Changes to a minibinder against a Segatella CobQ/CobB/MinD/ParA domain protein

The target was a CobQ/CobB/MinD/ParA nucleotide binding domain-containing protein from Segatella.

Target sequence: MNRIIVFANQKGGVGKTTLCTLFANYLAEIKQPVLVIDCDGQQTIFEKRQADIKKYGDDNFTYSIKPFPICEAEKMEHLMKSLKTINAIVLIDSPGHLAQQGLIPLFRYADEIVCPYQFEATSVNSTVTFVSFIKKLQMAYKDMHNRIYFIPNKYDSRVGKKEELELWDETEKAFSRFGHNLPKIKLKQDLQRYNTIAMNDKVKQEVLPAFNDLFNNINK

Starting binder: MERNNTEQLFKFFESIDPPMSKQPIEDREKFLKDLKELIKFAELLFKYAIEKNDEETDEEEQKELEERQEELEEMKENLEKLQERIEEKYEKEQ

The predicted pose of the binder on its target:
């Protein structure tokens, strides 16, 4: 199976890189071939793999992680077309700032866009801006039909009065017009203690509802 | 900061799009409908931020809520400007 799934949001701290890595581990566990392209400027996923190699040795990994800094649009388009020929699910961790020419082929040729966000005003604003960007690209490029998947991440059920909860319901309602809302992922300490090999049971319990829903939708 | 990233994204988007007048009418109407829904949602966020600020008594929290209102107003204005540009091109194509 070939699919290109881009994890994207312009707001830092929403857990984009963490969820990209955990979804790679999810796919590896169900024996789906996986390739990770680390396009983020900090290369967090690639650096985490290098640390894991030092800690566990280099024979414990089931998928590759390749750094690929965003570059010129022509070179990015060549990469994206090459990635469509691979018999694997390709996960791309996009950079935090999205005003780069090379990002247009990245989003144009993606099959799915996964957008983690938080129930927090700044994060929601950034997500609205990102959605308007994707929708305008879809209007500009006839061959761009990708679906957006929203993941409310770092959810803290202890926060929020009644009116705040109603606002977050309205937020999900609004986003459902532009994409598919995945199940919320709770704020958990264990989600910040991950590697590039596998997930422990506590991490799985938190992410499996969202990841099962996402995987079931990409198989349709 | 996040405000600068948002404004940079809008400017970048305007600099690289094909002329809107070359898009099929259905695609432009769908995008305009999407923008109207996003603008309505931005208005909801703004109303909520005002109501929270009216209830808050801590000066530091009020300052943060006022900054949030400014960000929401800028986002709404940017979305409205985008809508206006597309509507103008759509009318000229008619």
């Amino acid at each position: 199976m070939n699919r290109i799934i881009v994890f994207a949001n312009q707001k830092g701290g929403v857990g984009k890189t963490t969820l990209c890595t955990l979804f790679a581990n999810y796919l590896a566990e169900i024996k789906q071939p996986v390739l990770v392209i680390d396009c983020d400027g900090q290369q967090t996923i690639f650096e985490k793999r290098q640390a894991d190699i030092k800690k566990y040795g280099d024979d414990n990994f089931t998928y590759s992680i390749k750094p690929f800094p965003i570059c010129e649009a022509e070179k990015m388009e060549h990469l994206m077309k090459s990635l469509k020929t691979i018999n694997a699910i390709v996960l791309i961790d996009s950079p935090g700032h999205l005003a780069q020419q090379g990002l247009i082929p990245l989003f144009r040729y993606a099959d799915e866009i996964v957008c983690p966000y938080q129930f927090e005003a700044t994060s929601v604003n950034s997500t609205v801006t990102f959605v308007s960007f994707i929708k305008k690209l879809q209007m500009a490029y006839k061959d761009m039909h990708n679906r957006i998947y929203f993941i409310p991440n770092k959810y803290d059920s202890r926060v929020g009065k009644k009116e705040e909860l109603e606002l977050w319901d309205e937020t999900e309602k609004a986003f459902s017009r532009f994409g598919h809302n995945l199940p919320k992922i709770k704020l958990k300490q264990d989600l910040q203690r991950y590697n590039t090999i596998a997930m422990n049971d506590k991490v799985k319990q938190e992410v499996l509802p969202a990841f099962n829903d996402l995987f079931n939708n990409i198989n349709k | 900061m996040e405000r600068n990233n948002t404004e940079q994204l809008f400017k970048f988007f305007e600099s690289i799009d094909p002329p809107m007048s070359k898009q099929p009418i259905e695609d432009r109407e769908k995008f305009l409908k999407d923008l109207k829904e996003l603008i309505k949602f931005a208005e909801l966020l703004f109303k909520y931020a005002i109501e929270k600020n009216d209830e808050e008594t801590d000066e530091e929290e009020q300052k943060e809520l006022e900054e949030r209102q400014e960000e929401l107003e800028e986002m709404k204005e940017n979305l409205e400007k985008l809508q206006e540009r597309i509507e103008e091109k759509y009318e000229k194509e008619q």

All structures were models, and the effect of each change on binding was computed rather than measured.

1. R68K altered the binder's third helix, where Arg68 lay against the target's Ala121. The change was expected to enhance affinity, and this mutant became the incumbent. Lys68 formed a salt bridge with the target's Glu120 and rested against Thr122. Both side chains are positive, so the gain probably came from the shorter lysine placing its charge better, although contacts also shifted elsewhere.

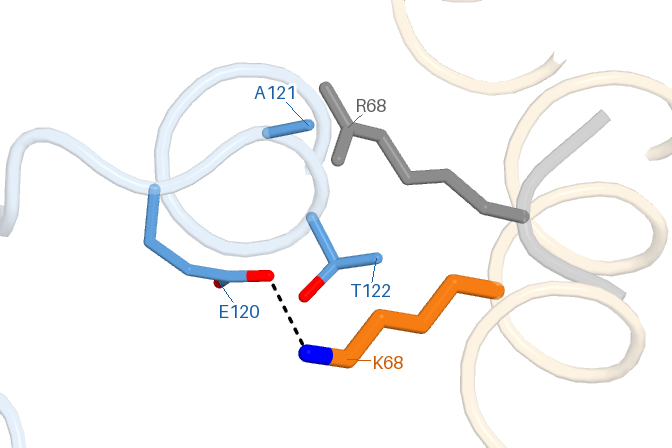
R68K near the target's Glu120, Ala121 and Thr122, with the old side chain in gray, the new one in orange and target residues in blue. Throughout, dashed lines are the polar contacts of just the one model drawn; the discussion ignores those that don't recur across predictions.

2. I16V shortened a side chain in the first helix that touched the target's Ile104 and Leu137. Predicted binding was weaker than the incumbent's. Val16 kept Ile104 and had a backbone hydrogen bond to the target's Lys136, but no longer reached Leu137. Isoleucine's extra carbon seemed necessary to span this hydrophobic patch.

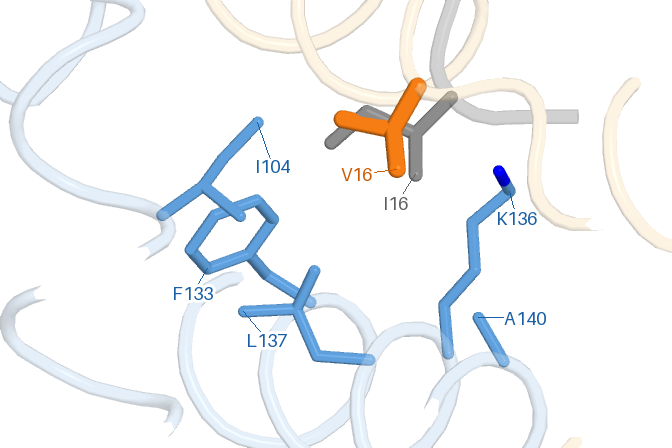
I16V with the target's Ile104, Lys136 and Leu137.

3. D27E lengthened an acidic residue in the second helix, where Asp27 only grazed the target's Met139. The mutant was expected to be a much weaker binder. It could not be placed on the target with confidence, and so slight an original contact did not explain the loss.

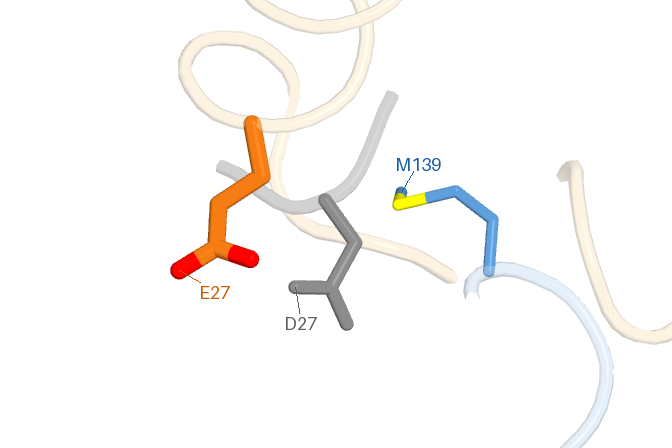
D27E beside the target's Met139.

4. F31L replaced a ring in the second helix that lay across the target's Lys135, Lys136 and Met139. This was expected to reduce affinity sharply, and no reliable binding mode emerged. Lysines offer long hydrocarbon stems beneath their charged tips, and a flat ring probably covered these and the methionine better than a smaller, branched leucine could.

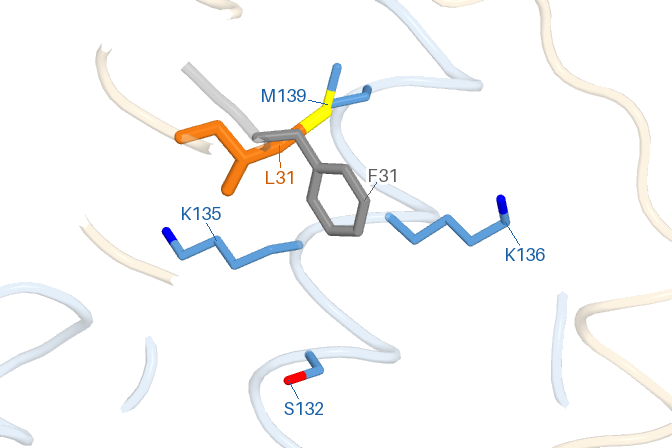
F31L with the target's Lys135, Lys136 and Met139.

5. D34L put a hydrophobic side chain one turn further along, where Asp34 touched the target's Phe178. Predicted binding was far weaker, and the modelled complex was uncertain. Leucine might seem a natural partner for phenylalanine, but the target's Lys135 and Arg177 were also nearby, and their positive charges may have favored an acid here.

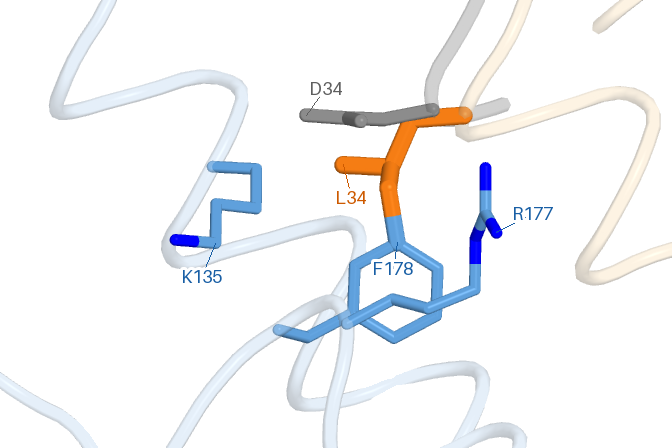
D34L among the target's Lys135, Arg177 and Phe178.

6. Q23W fell in the loop between the first two helices, where Gln23 hydrogen-bonded to the backbone of the target's Met139. A large drop in affinity was predicted, with no dependable placement of the binder. Tryptophan probably could not reproduce the bond made by the slender, flexible glutamine, and its bulk may have crowded the loop.

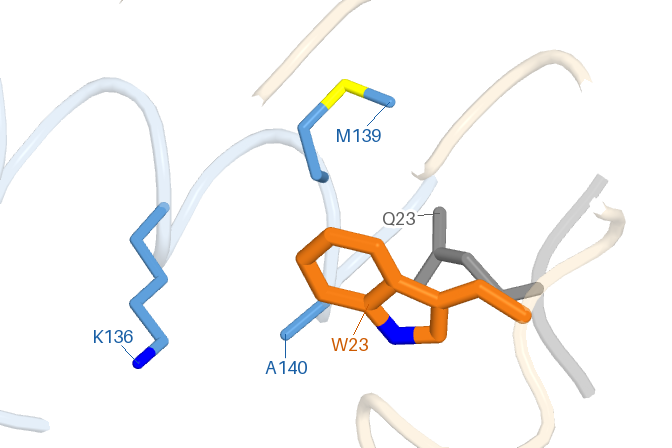
Q23W near the target's Lys136, Met139 and Ala140.

7. M75T introduced a small polar residue in the third helix, where Met75 lay against the target's Asn125 and Ser126. The mutant was expected to be a much stronger binder, making R68K+M75T the incumbent. Thr75 stayed against Asn125 and now hydrogen-bonded to it, while the binder's Glu71 gained contact with the target's Thr122. A short hydroxyl side chain likely suited this polar surface better than a long, greasy one and may have let the helix settle closer.

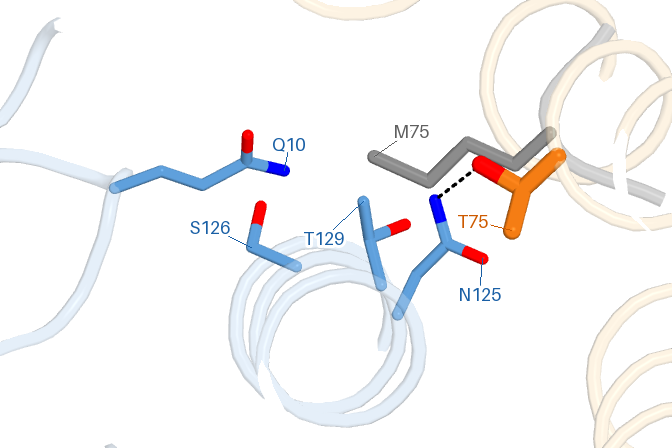
M75T with the target's Asn125 and Ser126.

8. F41H changed a ring in the second helix that sat among the target's Val124, Val128, Thr171 and Ala174. Predicted binding was far weaker than with the incumbent's phenylalanine, and the model gave no trustworthy arrangement of the two chains. Histidine is smaller and its ring nitrogens need polar partners, which this largely hydrophobic pocket was probably ill equipped to supply.

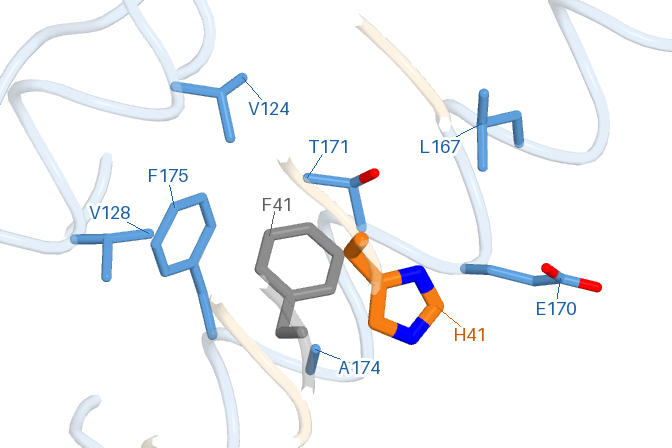
F41H with the target's Val124, Val128, Thr171 and Ala174.

9. F41W put a larger ring in place of the same phenylalanine, between the target's two valines, Thr171 and Ala174. The change was expected to reduce affinity greatly. Trp41 kept Thr171 and Ala174 but left both valines for the target's Leu167 and Glu170, and the binder's Leu45 lost its own contact with Leu167. Taken with the histidine result, this suggested a pocket that required both the size and the nonpolar character of phenylalanine.

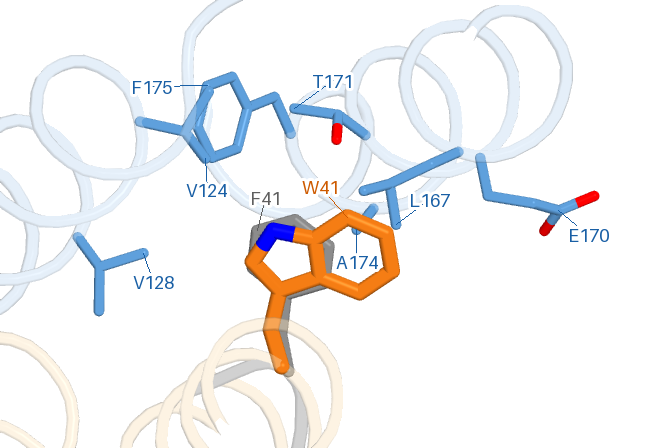
F41W with the target's Val124, Val128, Leu167, Glu170, Thr171 and Ala174.

10. Q8K added a positive charge to the first helix, where Gln8 brushed the target's His97 and Ala99. Predicted binding was essentially unchanged, and the incumbent stayed. Lys8 made only a glancing contact with Ala99, so the position seemed too peripheral for this exchange to matter.

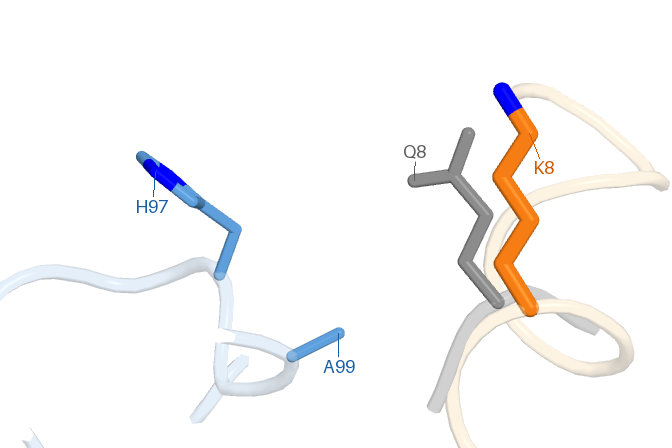
Q8K near the target's His97 and Ala99.

11. K30Q removed a charge from the second helix, where Lys30 stood close to the target's likewise positive Lys135. Affinity was expected to stay about the same, so the change was not kept. Gln30 had no persistent contact with the target. The repulsion had probably cost little, since flexible lysines exposed to water can turn away from each other.

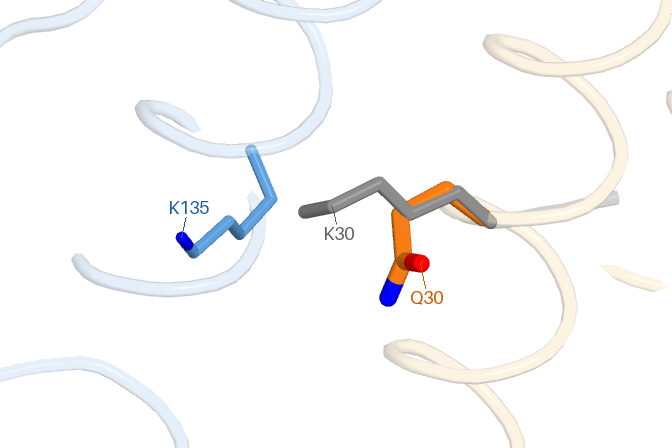
K30Q beside the target's Lys135.

12. L72M exchanged one hydrophobic residue for another in the third helix, where Leu72 touched the target's Thr122 and Asn125. The mutant was expected to bind about as well as the incumbent and did not replace it. Met72 kept both contacts and reached the target's Ala121, while the binder's Glu71 lost touch with Thr122. These small shifts may have offset each other.

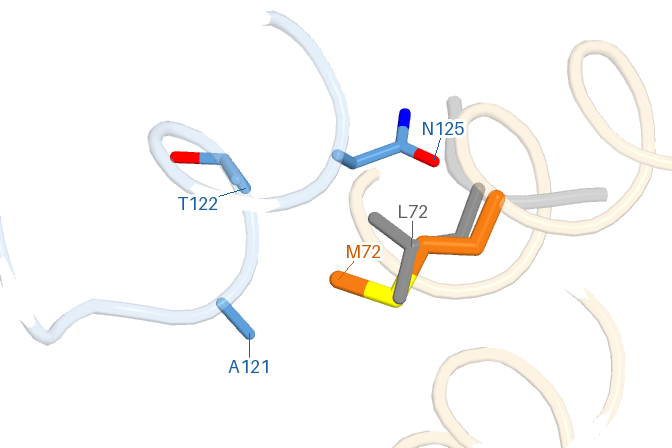
L72M with the target's Ala121, Thr122 and Asn125.

13. Y48V cut back a large residue in the second helix. Tyr48 touched the target's Ala121, Glu164 and Leu167 and hydrogen-bonded to Glu164. Predicted affinity hardly moved, and the tyrosine was retained. Val48 touched only Leu167, which suggested that the ring's other contacts added little, perhaps because water could satisfy the exposed glutamate equally well.

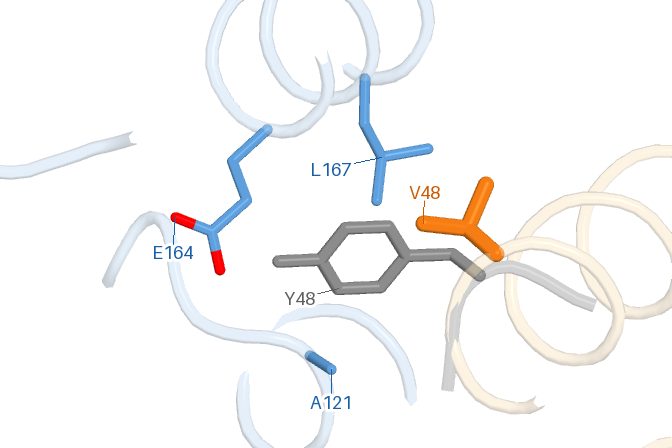
Y48V with the target's Ala121, Glu164 and Leu167.

14. F31Y added a hydroxyl to the binder ring lying over the target's Lys135, Lys136 and Met139. The change was expected to preserve affinity without improving it, and the incumbent stood. Tyr31 kept those contacts and hydrogen-bonded to the backbone of the target's Ser132. The shared six-membered ring probably did the work, with the new bond only repaying the cost of taking the hydroxyl out of water.

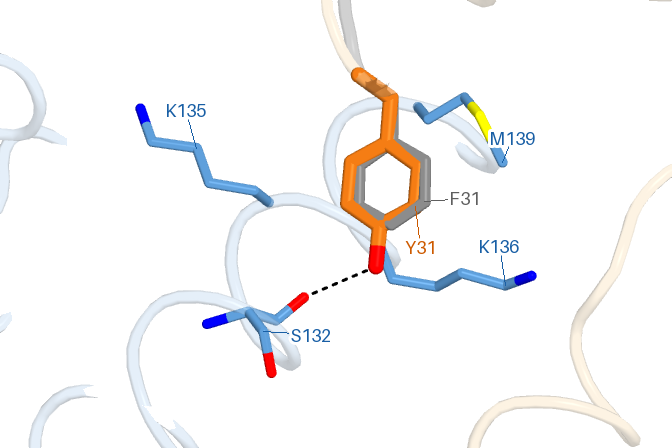
F31Y with the target's Ser132, Lys135, Lys136 and Met139.

15. F31W placed a double ring where Phe31 met that same Lys135, Lys136 and Met139 surface of the target. This mutant was expected to be a weaker binder. Trp31 touched the same residues, but the binder's Asp17 lost its salt bridge to Lys136, possibly because the larger ring displaced the lysine. With leucine also disfavored and tyrosine tolerated, the site appeared to prefer a single aromatic ring.

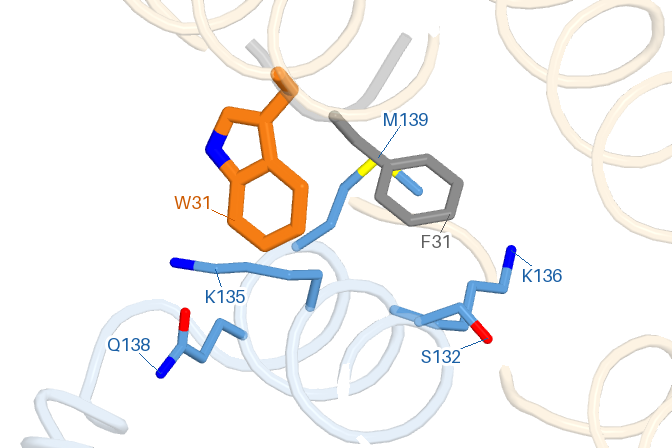
F31W with the target's Lys135, Lys136 and Met139.

16. L82R brought a positive charge into the third helix, where Leu82 made only marginal contact with the target's Lys136. Predicted binding was much weaker. Arg82 pressed against Lys136, bringing like charges together, and the binder's Ile16 lost contact with the target's Leu137. Unlike Lys135, this lysine was already hemmed in by the binder's Ile16, Asp17 and Phe31, and may have had little room to escape the repulsion.

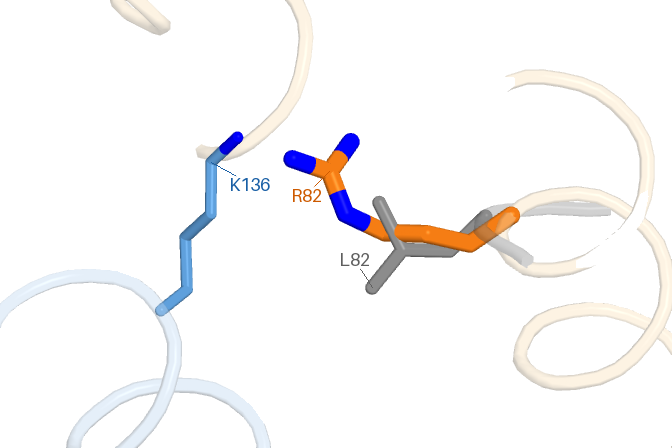
L82R beside the target's Lys136.

17. F12T removed a ring from the first helix that touched the target's Ala99, Gln100, Gln101, Ile104 and Phe133. The change was expected to reduce affinity. Of these contacts Thr12 kept only Ala99, though it gained a hydrogen bond to the backbone of the target's Leu98. That bond apparently could not make up for the lost hydrophobic contact with Ile104 and Phe133.

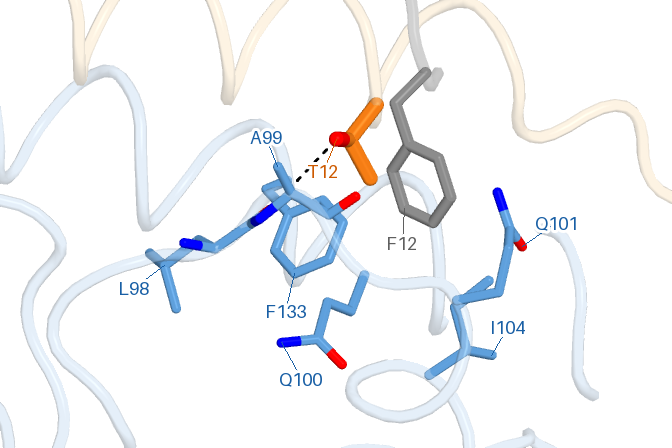
F12T with the target's Leu98, Ala99, Gln100, Gln101, Ile104 and Phe133.

18. L45M altered the second helix one turn beyond Phe41, where Leu45 touched the target's Val124, Asn125 and Leu167. Weaker binding was predicted, and the incumbent remained. Met45 kept Val124 and Leu167 but traded Asn125 for Ala121, and the more flexible chain may have fitted less snugly than leucine. The binder's Ser15 also lost a hydrogen bond to the target's Gln101, but that had happened in neutral mutants too and was an unlikely cause.

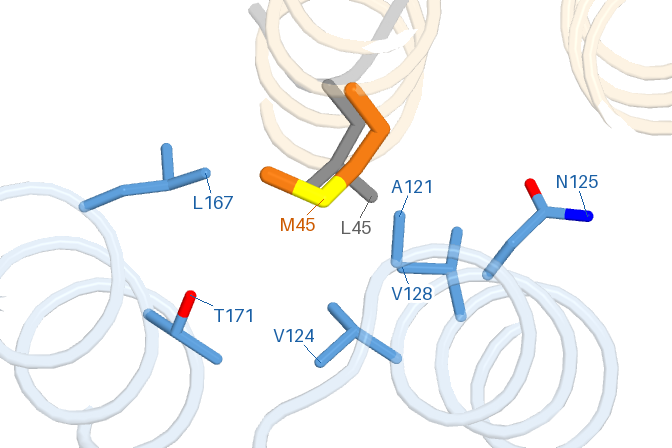
L45M with the target's Ala121, Val124, Asn125 and Leu167.

The best design was R68K+M75T. It was expected to be a much stronger binder than the starting sequence, and its interface was modelled with confidence.

Final binder: MERNNTEQLFKFFESIDPPMSKQPIEDREKFLKDLKELIKFAELLFKYAIEKNDEETDEEEQKELEEKQEELEETKENLEKLQERIEEKYEKEQ

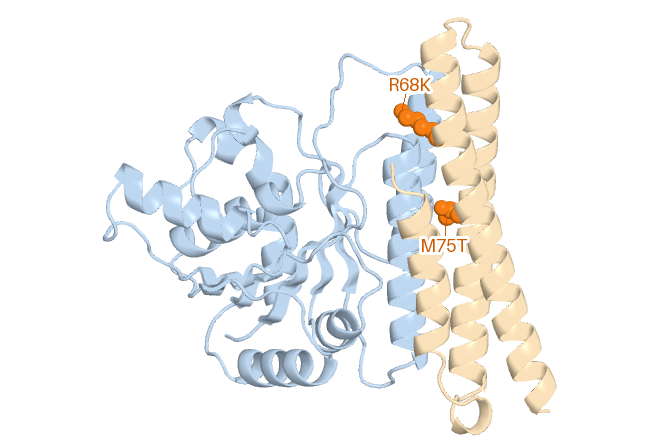
The final complex, with the target in pale blue, the binder in pale orange and the changed side chains, Lys68 and Thr75, as orange spheres.

Overall, the predictions favored a hydrophobic center with closely fitted side chains. On the binder, that meant phenylalanine at 41 against the target's Val124 and Val128, leucine at 45 beside it, and phenylalanine or tyrosine at 31 over the target's Lys135, Lys136 and Met139. The binder's Phe12 and Ile16 were preferred to smaller residues on the patch formed by the target's Ile104, Phe133 and Leu137. Its Leu9, Phe13 and Leu38 also lay in the interface but were never varied.

Around that center, the models favored well-placed polar residues: the binder's Lys68 for the target's Glu120, Thr75 for Asn125, Gln23 for the backbone of Met139, and Asp34, which paired with Arg177 in the final complex. Asp27 was also best left alone, for reasons the contacts did not reveal. Binder positions 8, 30, 48 and 72 each tolerated the one change tried. The predictions argued against tryptophan at 23, 31 or 41, histidine at 41, leucine at 31 or 34, and arginine at 82 next to the target's Lys136.